Client: The target is a site-specific integrase from Archaeoglobus, possibly just one domain of it: MRALLKEIDNKLQDPYRLKLKSAVLLCATSGLRSEELYKLRLEDVDVENRTIFVRAEIAKDYEDRITFFNLEAQEALLEYLSAVKLKPKDKPFSAKSIYHHFSKLNTRAGKVKLRMKHMRKFFSQQSDRLGMPTAIKKILMGHVISDEEFVIPRGLDVDLTHYDFQDEEELKKIYDKYWRDFRIDPRGRPQVE

The starting design is an 82-residue minibinder: SYEEYDIRRVLMDNGVVPNSAQITTIEDLEEFYENASEVLKGDAKALVIVLEKLLKFMKKRGADEELIEFAEKLLEKVKKEA

Backbone model:
């Protein structure tokens, strides 16, 4: 992952550098599917609260969900969005552009060349390494949760009897405990909240 | 805070995106404010919360000084109405 971010910064010109860096970091820190990323509109992303509203019509399972991204991803996204002018219904990430520029990069994770689909896989693996509860990870990724997986960590105020995570701020507090300050590239600039 | 999240959610559900990176001119800010005020039915307390965060991020991204000064004046005017 770090080598991919460095390859983007070294090989691409703006705004494509900023676009691809934002796309990679969003998927890697939010668990978005690449297909969901390509369908997001600007109005679906609260950049300043680091929140993504994945509407049912773009989600693979056709159910609304919410997920978050961290400070490193926010920094990149603010740079990208400052460099381009978008309307609320515009899609900030096109599949054709992302595929084109990503395919020019020569990056590997061991014997496997990195692709956009590996960013969501990284989110799952890194969430486990950081210690984020599996139930929360599955909620953010849009996975089905079994009744046995509804064991929520002490100090979380969530009403499990309704299966209703309407409290976006409480989910964000949990996400932020593990992900907020984590950096894939630790040589990054000062964070913006 | 819960209140900030609720207010921003209402705005975004109505296509009003509180995003400092997309508000680069005084005209952009005036349009945002008019649309936000319509959605929030002129609730000055809610508008203060939205404008304070917007201004914070304008300063952090190094927005134009004229835009920042206008935003500060707008915020002070709205605070007097809260």
């Amino acid at each position: 992952m770090r080598a991919l971010l460095k390859e983007i910064d070294n090989k691409l010109q703006d705004p494509y550098r900023l676009k691809l860096k934002s796309a990679v970091l969003l998927c890697a820190t939010s668990g978005l599917r690449s297909e969901e990323l390509y369908k997001l509109r600007l109005e679906d992303v609260d950049v300043e609260n680091r929140t993504i509203f994945v509407r049912a019509e773009i989600a693979k399972d056709y159910e609304d969900r919410i997920t978050f991204f961290n400070l490193e991803a926010q920094e990149a996204l603010l740079e990208y969005l400052s460099a381009v002018k978008l309307k609320p219904k515009d899609k900030p990430f096109s599949a054709k552009s992302i595929y084109h520029h990503f395919s020019k990069l020569n990056t590997r994770a061991g014997k496997v060349k990195l692709r956009m689909k590996h960013m969501r896989k990284f989110f799952s693996q890194q969430s486990d390494r950081l210690g984020m509860p599996t139930a929360i990870k599955k909620i953010l990724m849009g996975h089905v949760i079994s009744d046995e997986e509804f064991v929520i960590p002490r100090g979380l105020d969530v009403d499990l009897t309704h299966y209703d995570f309407q409290d976006e701020e409480e989910l964000k507090k949990i996400y932020d405990k593990y992900w907020r300050d984590f950096r894939i590239d630790p040589r990054g600039r000062p964070q913006v909240e | 805070s819960y209140e900030e999240y609720d207010i921003r959610r209402v705005l975004m559900d109505n296509g009003v995106v509180p995003n400092s990176a997309q508000i680069t001119t005084i005209e952009d800010l005036e349009e945002f404010y008019e649309n936000a005020s319509e959605v929030l039915k002129g609730d000055a307390k809610a508008l203060v919360i939205v404008l304070e965060k917007l201004l914070k991020f304008m300063k952090k991204r190094g927005a134009d000084e004229e835009l920042i000064e206008f935003a500060e004046k707008l915020l002070e005017k709205v605070k007097k109405e809260a």

Where do they meet?

Consultant: The site centers on the target's acidic stretch from Leu42 to Asn49, along with Phe53. The binder's first helix lies against it and reaches target Glu168 and Glu169. The loop that follows touches target Glu48 and the region from Leu81 to Pro88, while the third helix faces target Glu48, Gln74, Leu78 and Val192. All the structures and outcomes here come from a structural model, so they are plausible predictions that remain unmeasured.

Client: Take E4A/V17Q. Binder Glu4 grazes target Asn49, and Val17, in the loop, rests against target Glu43 and Pro88.

Consultant: This mutant is inferior to the starting design by the score, and the model cannot place it reliably. A long, polar glutamine may fit against the proline ring less well than compact valine, though either mutation could be responsible.

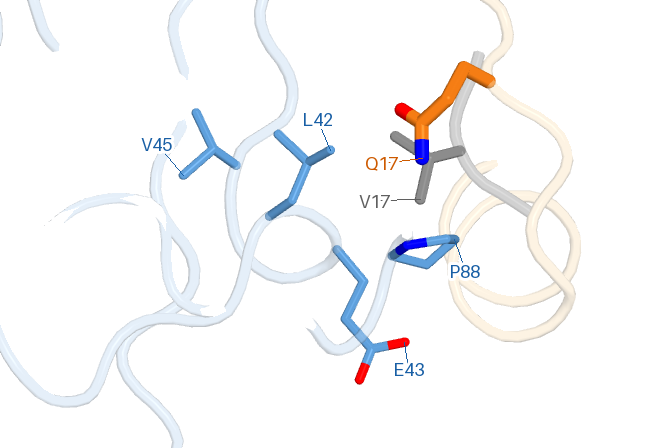
V17Q beside target Leu42, Glu43, Val45 and Pro88, with the old side chain gray, the new one orange and target residues blue. These views use one predicted model apiece and draw its polar contacts as dashes; the text goes by what most predictions agree on, which may be fewer bonds.

Client: What about Y5I/V17T? Besides Val17, it changes Tyr5 in the first helix, which lies against target Asn49, Glu169 and Lys172 and hydrogen bonds to Lys172 and the Asn49 backbone.

Consultant: Predicted affinity is lower, with no dependable binding geometry. Isoleucine offers no side-chain hydrogen bond to a polar patch, and threonine puts a hydroxyl where valine has a methyl. Their effects cannot be separated.

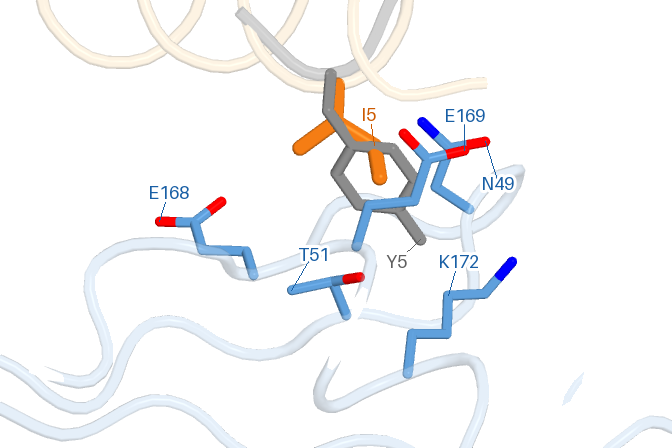
Y5I overlaid on the earlier design's pose, with target Asn49, Thr51, Glu168, Glu169 and Lys172.

Client: Binder Asp28, in the second helix, forms a salt bridge with target Lys85. How does D28I fare?

Consultant: It is inferior by the score, and its placement is uncertain. Isoleucine cannot pair with lysine's positive charge, so losing the bridge is the likely cost.

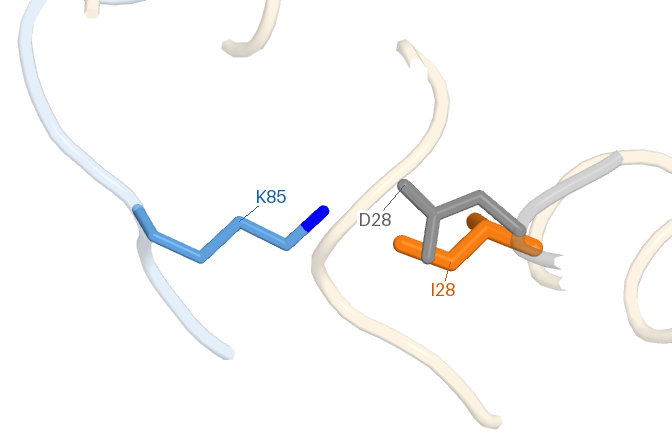
D28I overlaid on the earlier design's pose, with target Lys85.

Client: In the first helix, Arg9 leans on target Phe53 and forms a salt bridge with Glu168. What does R9L do?

Consultant: It lowers predicted affinity and leaves no trustworthy complex. Leucine might still meet the aromatic ring, but arginine probably suits this spot because it combines a packing surface with a charged tip.

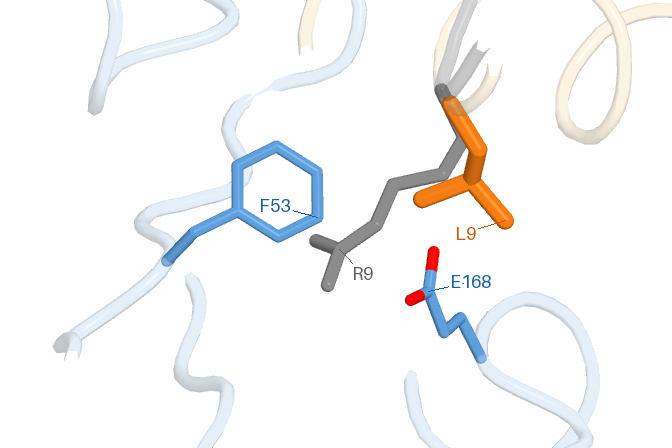
R9L overlaid on the earlier design's pose, with target Phe53 and Glu168.

Client: Consider S20N/L54N. Ser20, in the loop, hydrogen bonds to target Glu48 through both backbone and side chain. Leu54, in the third helix, only brushes that glutamate.

Consultant: The pair is inferior by the score, and the model settles on no clear arrangement. Asparagine might disturb the bonds at position 20, or weaken the binder's own packing at 54.

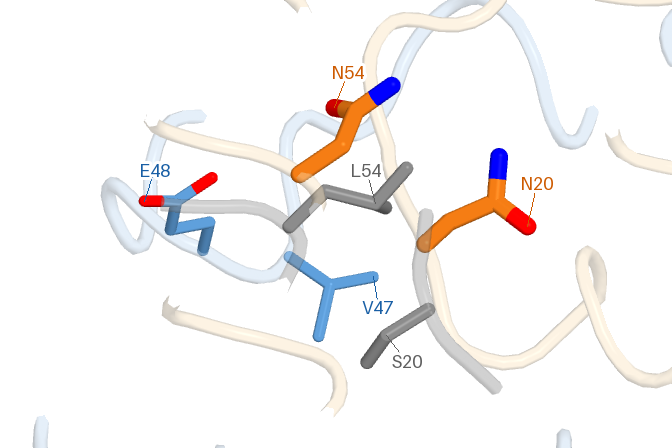
S20N and L54N with target Val47 and Glu48.

Client: And Y2R/Q22N? Binder Tyr2 sits against target Glu169, bonds to it through the backbone, and hydrogen bonds to Glu170. Gln22, in the loop, nestles against target Leu42 and Leu86 and bonds to the backbone of Leu81, Val84 and Leu86, while its own backbone bonds to Lys85.

Consultant: Predicted affinity falls, and no reliable docking emerges. Arginine seems reasonable near glutamates, whereas asparagine, one carbon shorter than glutamine, may fall short of those backbone groups. That is only a suspicion with two mutations present.

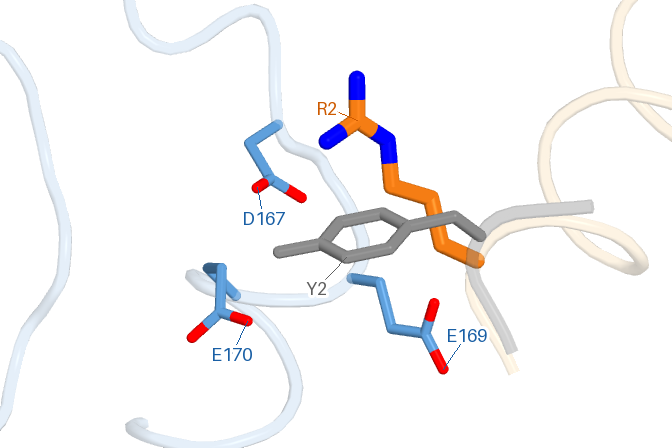
Y2R overlaid on the earlier design's pose, with target Asp167, Glu169 and Glu170.

Client: D6N/E38K changes Asp6 in the first helix and Glu38 in the second. Neither keeps in contact with the target.

Consultant: This mutant is superior by the score and becomes the current lead, so both mutations carry forward. Neither new residue makes a lasting target contact, which leaves the gain unexplained at the interface. Making the binder less negative may help against an acidic site.

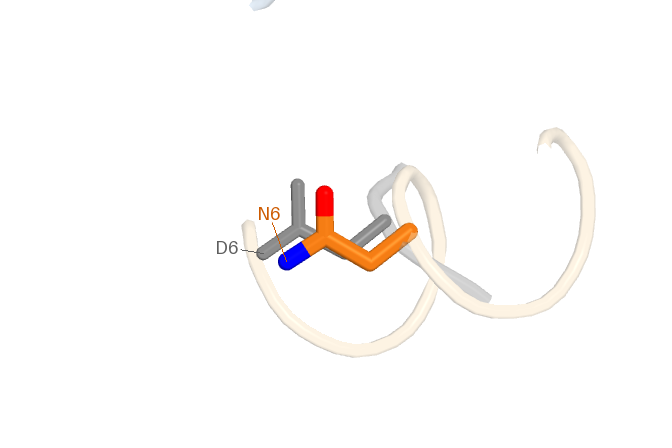
D6N, with no target residue near enough to draw.

Client: Val10, in the first helix, has no regular target contact either. What happens with V10A?

Consultant: Predicted affinity is much lower than the current lead's, and the binding geometry becomes doubtful. Target contacts do not explain it. Valine may support the binder's fold in a way the smaller alanine cannot.

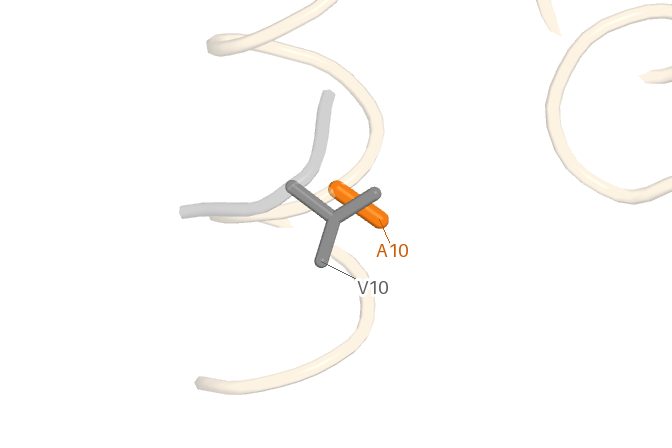
V10A, with no target residue close enough to show.

Client: Binder Arg8, on the same helix, forms salt bridges with target Asp46 and Glu48. How about R8K?

Consultant: By the score it is far inferior, with no convincing placement. Lysine keeps the charge, but arginine's broad guanidinium group can probably span two carboxylates better than a single amino group can.

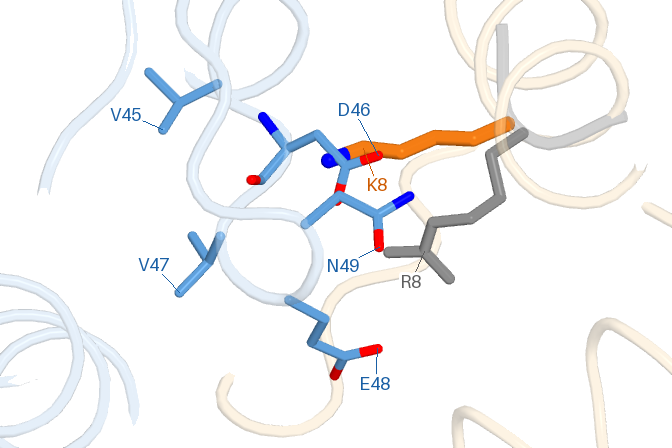
R8K overlaid on the earlier design's pose, with target Val45, Asp46, Val47, Glu48 and Asn49.

Client: What about S20N alone, at the serine that bonds twice to target Glu48?

Consultant: Predicted affinity drops sharply, and the model cannot seat the binder with certainty. So this mutation is harmful even without L54N. Serine's small hydroxyl likely lets side chain and backbone hold the glutamate together, a geometry the larger amide may not reproduce.

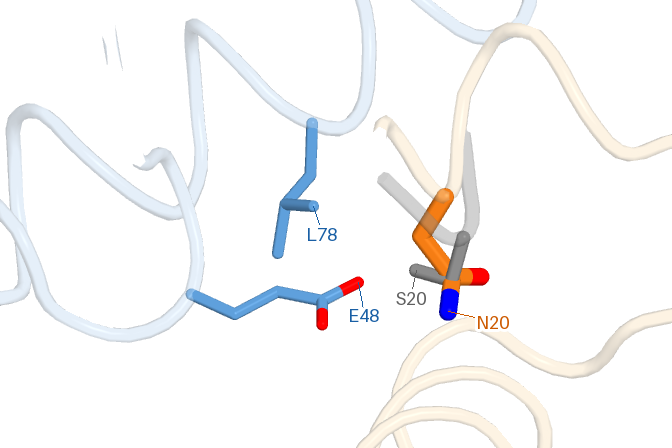
S20N overlaid on the earlier design's pose, with target Glu48 and Leu78.

Client: Take M12S/N19H. Met12, in the first helix, covers target Val45, Asp46 and Phe53. Asn19, in the loop, lightly touches target Leu42, Val47, Glu48 and Leu81.

Consultant: The mutant is far inferior by the score and has no dependable docked structure. Serine would leave a hydrophobic patch uncovered, and histidine may crowd the loop. Either or both could matter.

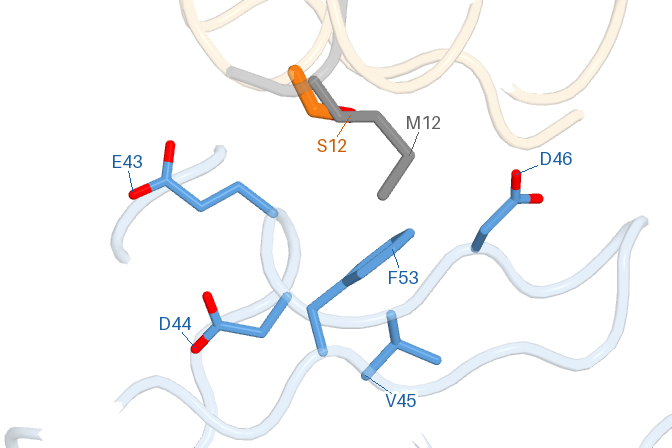
M12S overlaid on the earlier design's pose, with target Glu43, Asp44, Val45, Asp46 and Phe53.

Client: Q22S returns to the binder glutamine that bonds to the backbone of target Leu81, Val84 and Leu86.

Consultant: Here predicted affinity is much lower, and the placement is unreliable. Serine is probably too short to make those bonds or to reach target Leu42. The earlier mutant containing Q22N is consistent with a need for length.

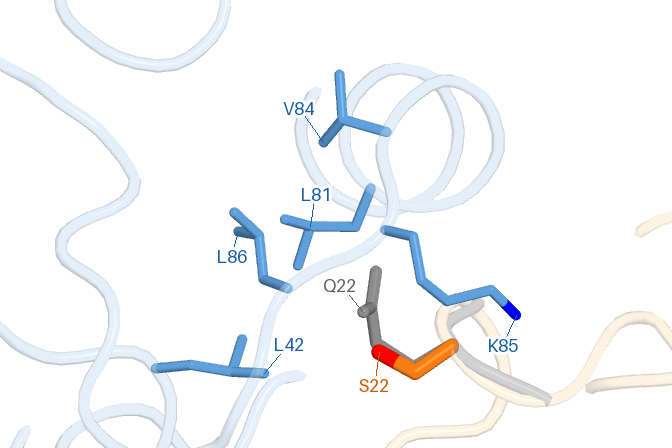
Q22S overlaid on the earlier design's pose, with target Leu42, Leu81, Val84, Lys85 and Leu86.

Client: And N19S, at the loop asparagine that skims target Leu42, Val47, Glu48 and Leu81?

Consultant: It is about level by the score, and the current lead stays. Ser19 hydrogen bonds to target Glu48, and the binder shifts. Its Arg8 now lies against target Asp46 and bonds to the backbone of Glu43 and Val45, but loses the Glu48 salt bridge. Binder Tyr2 loses its backbone bond to target Glu169, and Arg9 leaves target Phe53. Gains and losses appear to cancel.

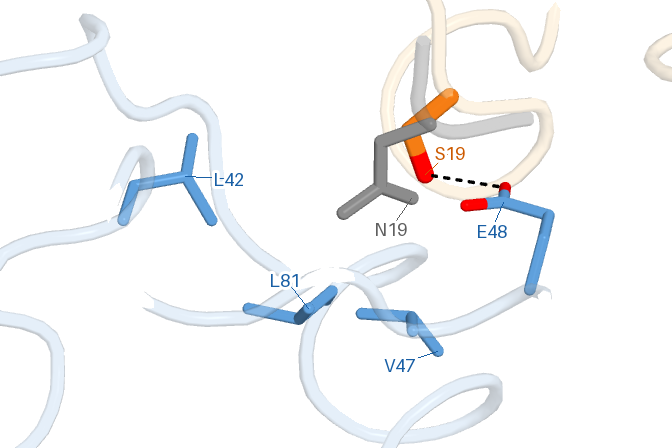
N19S with target Leu42, Val47, Glu48 and Leu81.

Client: E4H/D28A changes binder Glu4, at the edge of target Asn49, and Asp28, the partner of target Lys85.

Consultant: Predicted affinity is far lower, with no well-defined complex. Alanine cannot form the salt bridge, which fits the D28I result, although His4 may contribute too.

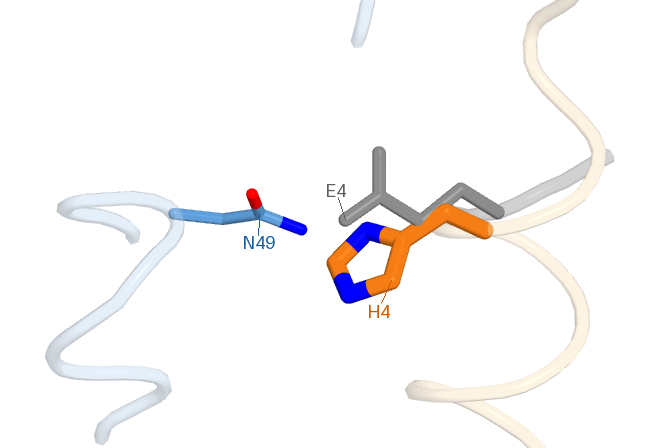
E4H overlaid on the earlier design's pose, with target Asn49.

Client: What of D13K/K60I? Binder Asp13, in the first helix, has no persistent target contact. In the current lead, Lys60 in the third helix hydrogen bonds to target Gln74.

Consultant: This one is far superior by the score and becomes the current lead, with both mutations kept. Lys13 makes no lasting contact, and Ile60 just grazes target Gln191 and Val192, so contacts hardly account for so large a gain. Reversing the charge at 13 may suit the acidic site, and isoleucine may suit the neighboring valine, but neither mutation is isolated.

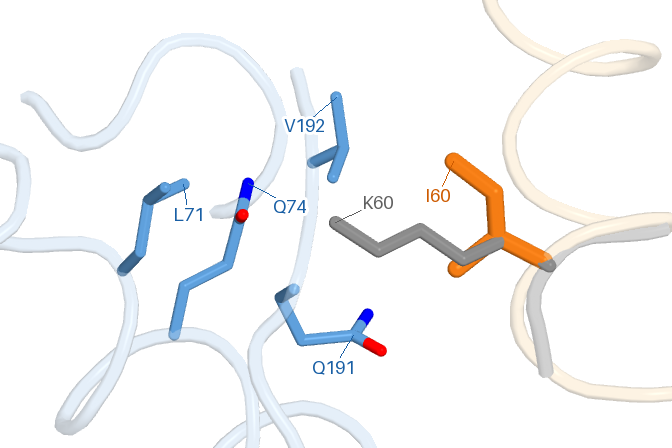
K60I with target Leu71, Gln74, Gln191 and Val192.

Client: Lys53, in the binder's third helix, lies along target Glu48 and hydrogen bonds to Asn49. How does K53R compare?

Consultant: Predicted affinity is much lower, and the model finds no secure placement. The charge is unchanged, so shape is the likely cause: a guanidinium group may not fit where the slimmer lysine does.

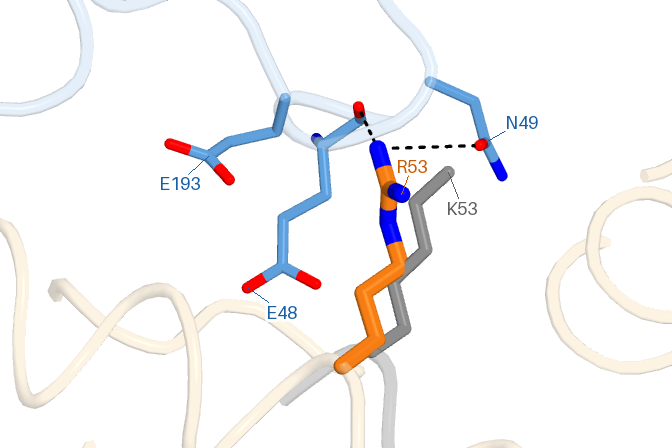
K53R with target Glu48, Asn49 and Glu193.

Client: In the current lead, binder Tyr5 rests against target Asn49, Glu168 and Glu169. What does Y5N do?

Consultant: It raises predicted affinity, and the mutant takes over as the current lead. Asn5 hydrogen bonds to target Asn49. A small amide may match this polar patch better than a bulky ring, and it offers a bond that the isoleucine tried earlier cannot.

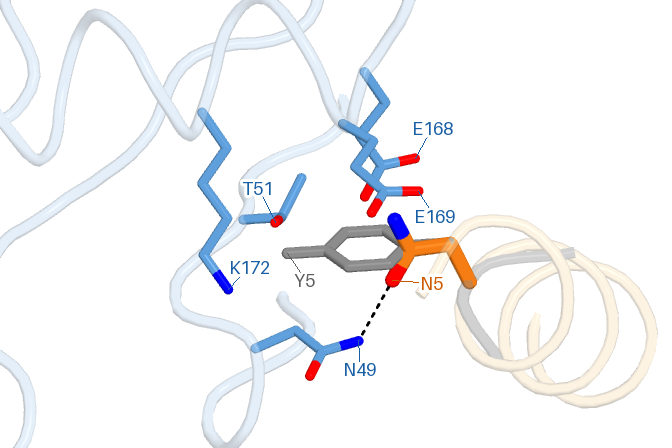
Y5N with target Asn49, Thr51, Glu168, Glu169 and Lys172.

Client: N5H/N19I replaces that asparagine, bonded to target Asn49, along with binder Asn19, in slight contact with target Leu42, Val47, Glu48 and Leu81.

Consultant: The mutant is far inferior by the score. His5 gives up the bond and lies against target Phe53 and Phe165, while Ile19 meets target Leu42 and Val47. Binder Glu4 gains a bond to target Asn49, and Arg8 trades its Glu48 salt bridge for bonds to the target backbone at Glu43 and Val45. Binder Tyr2 loses its backbone bond to target Glu169, and Arg9 leaves target Phe53. N19S shows similar rearrangements at little cost, so the larger side chains at 5 or 19 may be the problem.

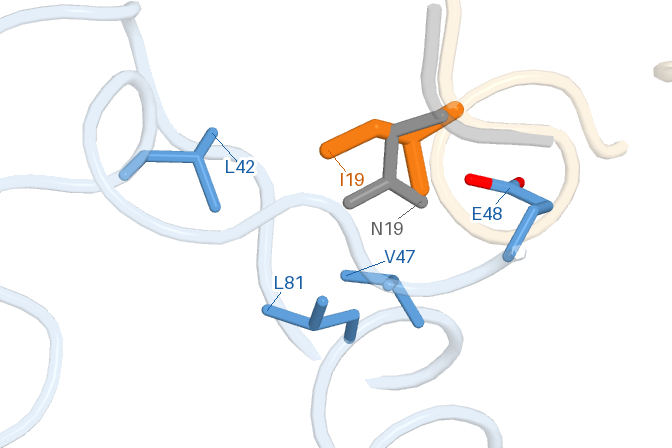
N19I with target Leu42, Val47, Glu48 and Leu81.

Client: Which design is best overall?

Consultant: The one carrying Y5N/D6N/D13K/E38K/K60I. Its predicted affinity is far higher than the starting design's, and the model is confident of its interface. Its sequence is: SYEENNIRRVLMKNGVVPNSAQITTIEDLEEFYENASKVLKGDAKALVIVLEKLLKFMKIRGADEELIEFAEKLLEKVKKEA

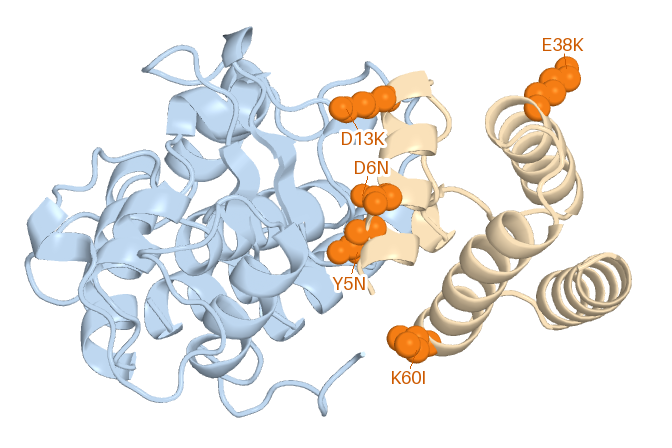
The whole final complex, with the target pale blue, the binder pale orange and side chains that differ from the start as orange spheres.

Client: So what does this target want from a binder?

Consultant: The predictions favor precisely shaped partners for its acidic residues: binder Arg8 for target Asp46 and Glu48, Arg9 for target Glu168 and Phe53, Ser20 for target Glu48, and Lys53 beside target Glu48 and Asn49. They also favor a small amide at binder position 5 for target Asn49, a full-length glutamine at 22 for the target backbone around Val84, and an acid at 28 for target Lys85.

Binder Met12, Val17, Ala21, Phe57 and Ile60 supply hydrophobic packing, though none is tested alone. Fewer acids away from the interface appear helpful, on the evidence of paired mutations only. The predictions argue against swapping lysine and arginine at 8 or 53, removing the charge at 9 or 28, enlarging Ser20, shortening Gln22, or trimming Val10, even though it makes no steady contact with the target.